Researcher: This site on a peptidase from Pseudomonadota combines an exposed strand edge, a partly greasy helix face and scattered charges, so a binder must satisfy backbone hydrogen bonds, cover hydrophobic side chains and accommodate polar ones together.

The target is: MYIGLHETTDSDETEFRPALAARDGRPYVPGGIPDGSYLVDDSENPQPEFQQAVITAVEKVTHIAPADEKGEIIGSTVVAHGVIEYPLKQLGLRASITNAPYKTTTEVYPDSPRATPEQCNTAQAVAVCAAIDYALAHR

The starting 90-residue minibinder is: GVRVSRSFSETDDRGSFRLRLSLDDDDDDDEEFEIVINFGRSPERRERVLRNFAELLLERPDDDDDVDEDLVEIARMIAEALLSLLEQRD

Modeller: Every structure and outcome here comes from prediction, not experiment. The binder's third strand pairs with target M1, I3 and L5, while its two helices lie against the target helix carrying N121 through L136.

Researcher: Is the binder mutant with D30E and I37V worth pursuing?

Modeller: Yes, it is predicted to bind better and becomes the baseline. Loop position 30 has no lasting target contact either way, and on the pairing strand V37 only grazes target L5, which I37 packed against. These contacts don't explain the gain.

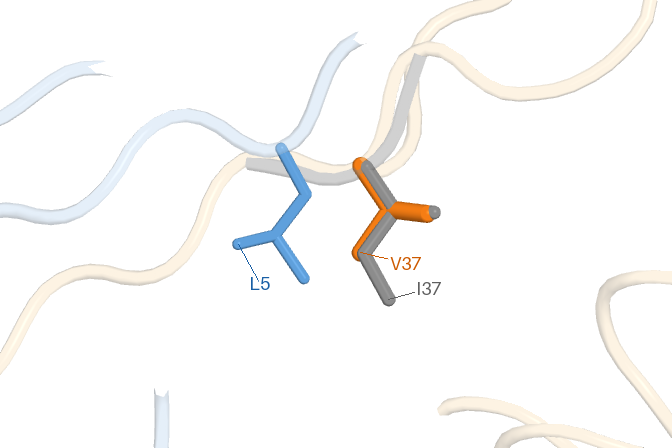
Binder I37V beside target L5, with the old side chain gray, the new one orange and target residues blue. Only one of the repeated predictions is pictured each time, with dashes for its possible hydrogen bonds; only those that persist from model to model count as bonds in the text.

Researcher: Imagine adding R18L, F39I and R45Q. How would affinity compare?

Modeller: Predicted affinity is lower. On the second strand, L18 trades an awkward closeness to positive target R94 for contact with target I97. But loop residue I39 keeps only target L5, dropping E7 and Q124, and Q45 in the first helix loses the salt bridge to target E7. The binder also shifts.

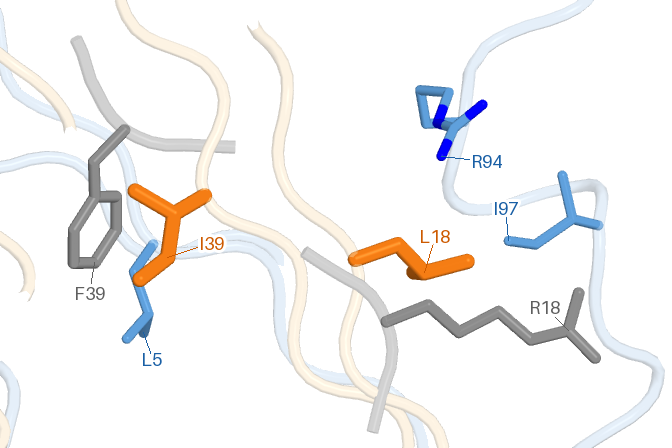
F39I and R18L with target L5, R94 and I97, the old binder overlaid on the new pose.

Researcher: Does the mutant with L23V, R45Q and F53N retain less affinity?

Modeller: Yes, far less in the model. Position 23 stays marginal, and the bridge to target E7 goes again. F53, in the first helix, covered target L5, Q124 and A125, whereas small, polar N53 hardly reaches the target, plausibly leaving that patch uncovered.

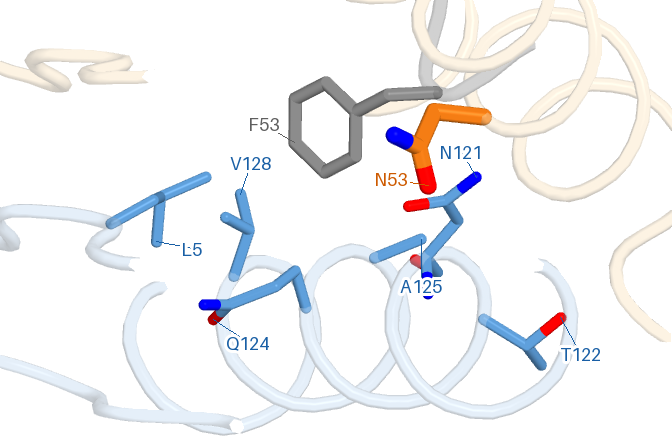
F53N with target L5, N121, Q124 and A125.

Researcher: Are R18Q, N38H and R45A together a gain or a loss?

Modeller: Seemingly a large loss in predicted binding. N38 hydrogen-bonded to target L5's backbone and to H6; in a shifted pose, H38 just rests on target Y2. Q18 has no stable partner, and A45 cannot bridge to target E7. Disturbed strand pairing may contribute.

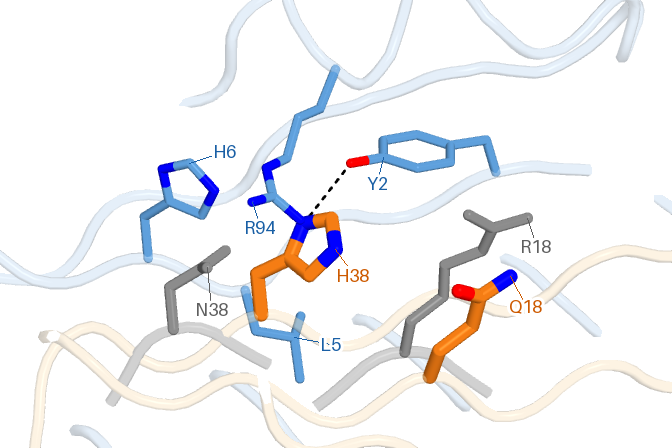
N38H and R18Q with target Y2, L5, H6 and R94.

Researcher: Estimate whether N38T with N52K improves, impairs or maintains binding.

Modeller: It likely maintains predicted binding, so the baseline stays. The binder shifts, but strand-friendly T38 pairs with the backbone of target I3 and L5 and hydrogen-bonds to Y2. In the first helix, K52 swaps a hydrogen bond to target N121 for packing against T122 and A125. New contacts apparently offset lost ones.

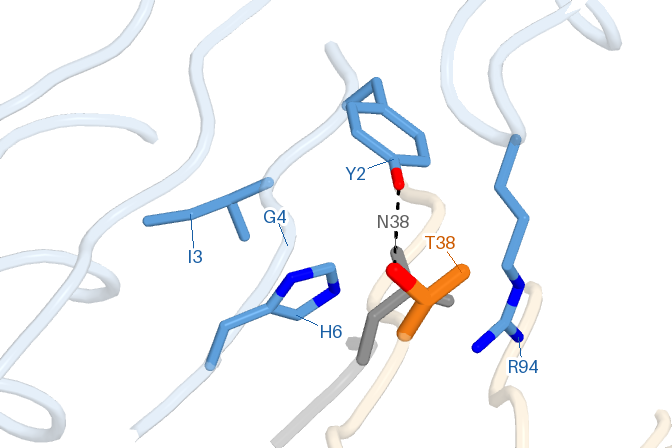
N38T with target Y2, I3, H6 and R94, the old binder overlaid on the new pose.

Researcher: Do N38A and R41K cost us anything?

Modeller: Yes, predicted binding drops. Loop residue K41 preserves the salt bridge to target D12. A38, again in a shifted pose, makes the same backbone bonds as T38 but has no side-chain hydrogen bond, which could be part of the cost.

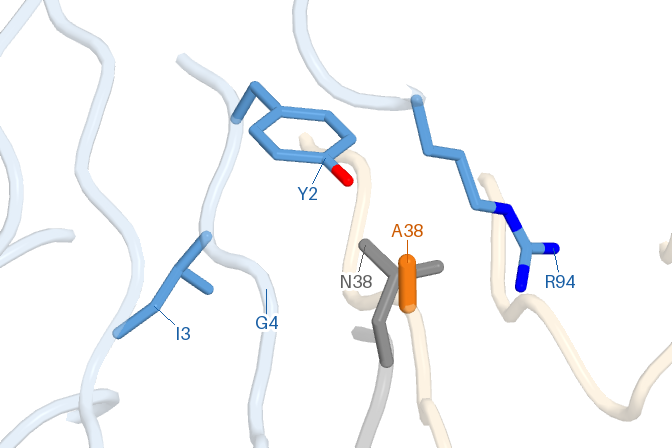
N38A with target Y2, I3 and R94, the old binder overlaid on the new pose.

Researcher: Is the mutant with D13H, E32P, I35V and G40S worth pursuing?

Modeller: No, it is predicted to bind far worse, with no reliable placement to inspect. In the baseline, D13 is free, E32 pairs with target M1, I35 packs against target I3 and L5, and G40's backbone bonds to target E7. Proline lacks an amide hydrogen and distorts strands, making it a suspect among the four.

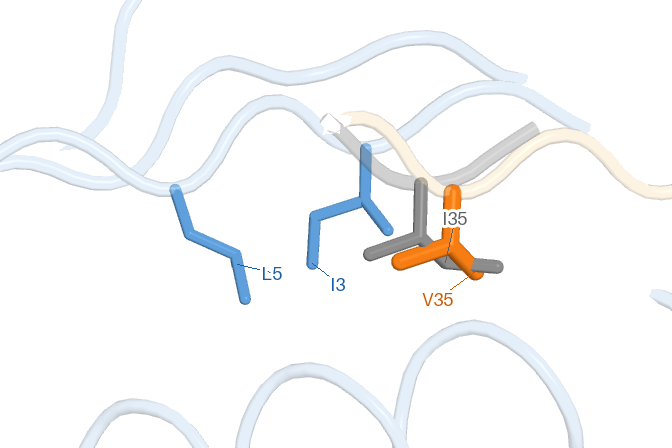
I35V with target I3 and L5.

Researcher: Suppose only R41I and D68M change. How does affinity compare?

Modeller: It is computed to be roughly unchanged. I41 gives up the bridge to target D12 and, as the binder shifts, lies against target L5, H6 and E7. M68 removes a loop charge near the like-charged target D133 without adding contact. The bridge thus looks replaceable, at least in this combination.

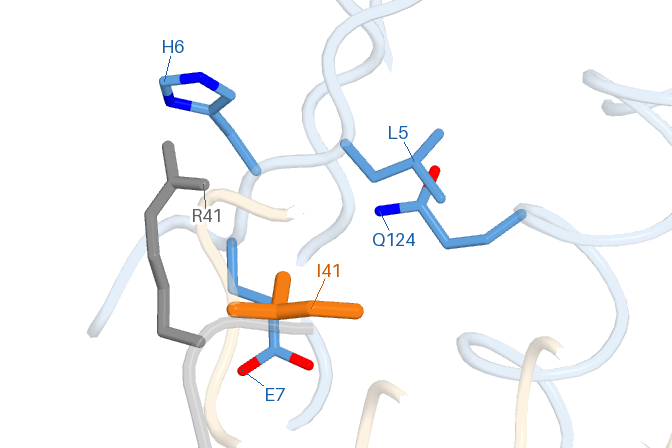
R41I with target L5, H6, E7 and Q124, the old binder overlaid on the new pose.

Researcher: Do R45T, L56N and I78H leave less affinity?

Modeller: Yes, far less is predicted, and the binder's position becomes uncertain. R45 bridged to target E7, L56 packed against target N121 and T122, and I78 brushed target V128 and I132. Putting polar groups in place of hydrophobic ones in both helices may unsettle the fold as well as the interface.

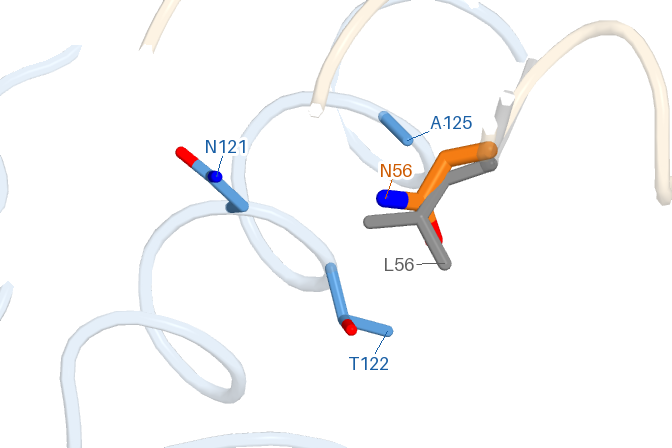
L56N with target N121, T122 and A125, the mutant overlaid on the earlier design's pose.

Researcher: Is E32V with I78A a gain or a loss?

Modeller: A predicted loss. V32 keeps the backbone bond to target M1, while A78 loses a faint touch on target V128 and I132. Such small changes explain little, though alanine might leave a cavity beside the second helix.

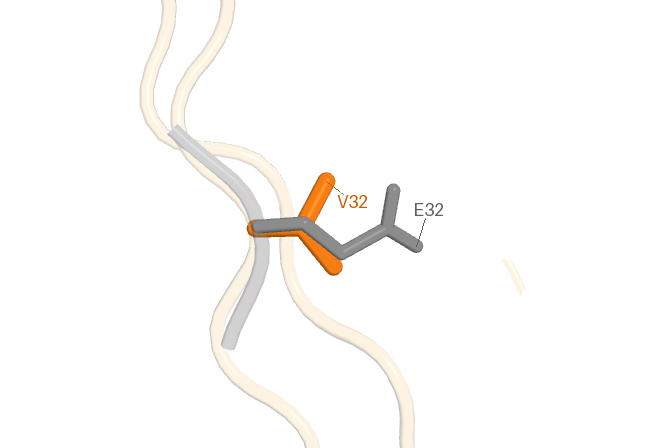
E32V, with no target residue near enough to draw.

Researcher: What is your estimate for L23E, E31V and V49I?

Modeller: They likely impair binding severely, according to the model. E23, on the second strand, gains a salt bridge to target R139, while V31 loses contact with that arginine. In the first helix, I49 packs against target N121 instead of hydrogen-bonding through its backbone. Binder E34 also loses its bond to target S96. A new salt bridge guarantees nothing.

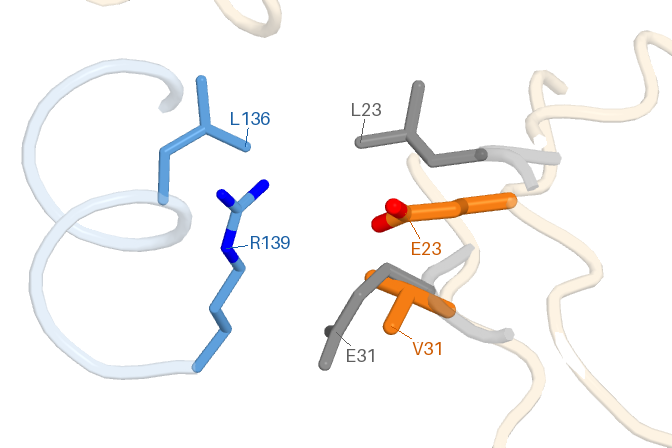
E31V and L23E with target L136 and R139.

Researcher: Is there a cost to E34F, R41M and R60M?

Modeller: Yes, modelled binding weakens and the pose moves. E34 paired with target M1 and I3 and engaged Y2, R94 and S96; F34 keeps only the backbone bond to M1. M41 exchanges target D12 for L5 and E7, and M60 leaves target C129. Since position 41 has tolerated a hydrophobic residue, I suspect the lost glutamate network.

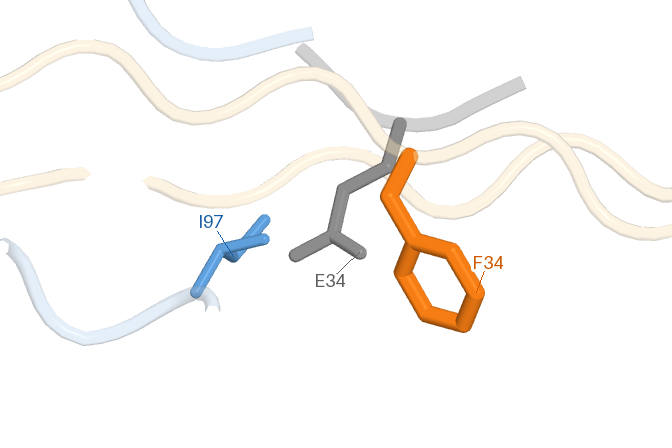
E34F with target I97, the old binder overlaid on the new pose.

Researcher: Is the mutant with E31Q, F39A, V49K and F53M worth pursuing?

Modeller: Yes, it is predicted to bind better and is the new baseline. K49 bridges to target E7, packs against N121 and hydrogen-bonds to Q124, perhaps using room vacated by F39, as A39 only skims E7. Binder R45 now bridges to target D111. M53 preserves the packing on target L5, Q124 and A125, and Q31 trades target R139 for a bond to A135's backbone. No single mutation can take the credit.

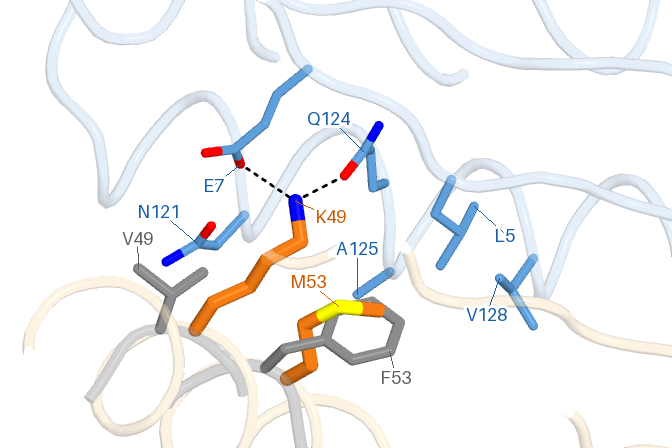
F53M and V49K with target L5, E7, N121, Q124 and A125.

Researcher: Imagine L23I, K49Y and I74W on that baseline. How would affinity compare?

Modeller: It is predicted to be much lower. Y49 touches target N121 and Q124 but loses the salt bridge and hydrogen bond. In the second helix, W74 keeps target L136 but loses I132, and I23 makes no lasting contact. Aromatic bulk seems a poor substitute for charge or fit here.

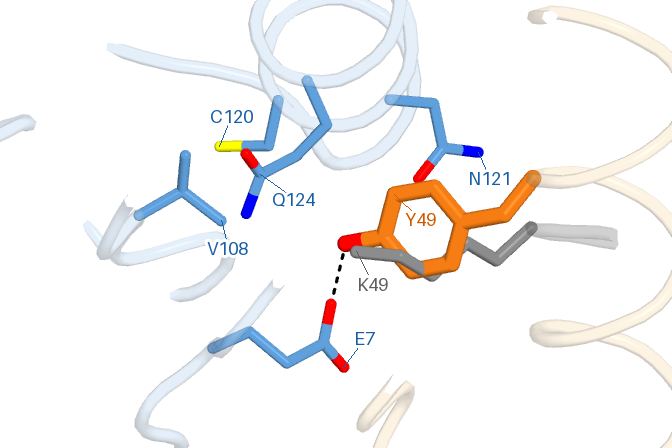
K49Y with target E7, N121 and Q124.

Researcher: Does the mutant with D70S, L71K and I74L retain less affinity?

Modeller: No, it is predicted to hold more, and becomes the baseline. All three sit in the second helix. K71 preserves leucine's packing on target C129, I132 and D133 while adding a salt bridge to D133, a plausible source of the gain. L74 still covers target I132 and L136, and S70 keeps L136 but drops the bridge to R139.

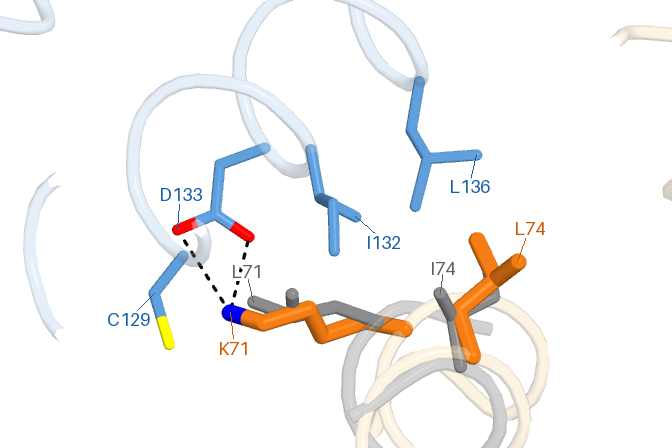
L71K and I74L with target C129, I132, D133 and L136.

Researcher: Is N52Q with L56V a gain or a loss?

Modeller: Seemingly a wash in the prediction, so the baseline stands. The longer Q52 reaches target E118 and hydrogen-bonds to N121, and V56 keeps target T122 and A125. However, binder K71 loses its packing on target C129 and I132, perhaps cancelling the additions.

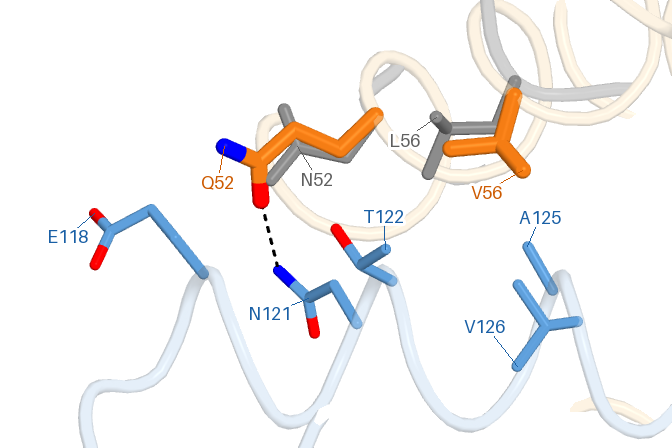
N52Q and L56V with target E118, N121, T122 and A125.

Researcher: Which design is best overall, and what does this target want?

Modeller: The best carries D30E, E31Q, I37V, F39A, V49K, F53M, D70S, L71K and I74L. It is predicted to bind far better than the start, with a confidently modelled interface.

Its sequence is: GVRVSRSFSETDDRGSFRLRLSLDDDDDDEQEFEIVVNAGRSPERRERKLRNMAELLLERPDDDDDVDESKVELARMIAEALLSLLEQRD

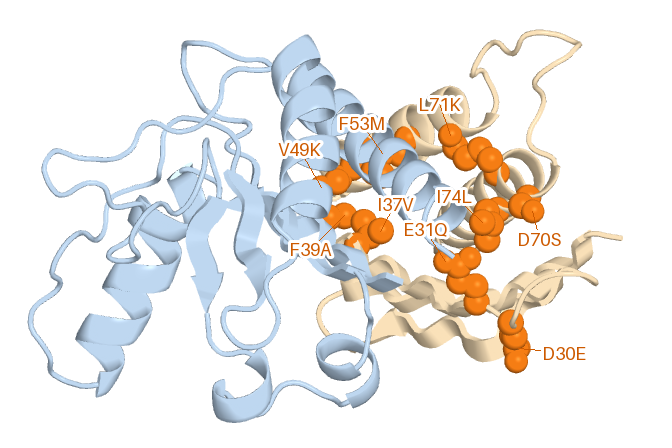
The whole final complex, with the target pale blue, the binder pale orange and side chains that differ from the start as orange spheres.

Modeller: The predictions favor an unbroken strand at binder positions 32 to 38, paired with target M1, I3 and L5. Along it, they favor hydrophobic F33 and I35, glutamate at 34 for target R94 and S96, and a small hydrogen-bonding side chain at 38.

In the helices, they favor hydrophobic cover: methionine or phenylalanine at 53, leucine or valine at 56, and leucine or isoleucine at 74. Lysines at 49 and 71 suit target E7 and D133, offering both a chain for packing and a charged tip. Arginine at 45 looks worth keeping, since every mutant replacing it fares worse.

Because mutations come in groups, the cautions are inferences too: avoid proline in the pairing strand, polar replacements at 53, 56 or 78, and large aromatics at 34, 49 or 74.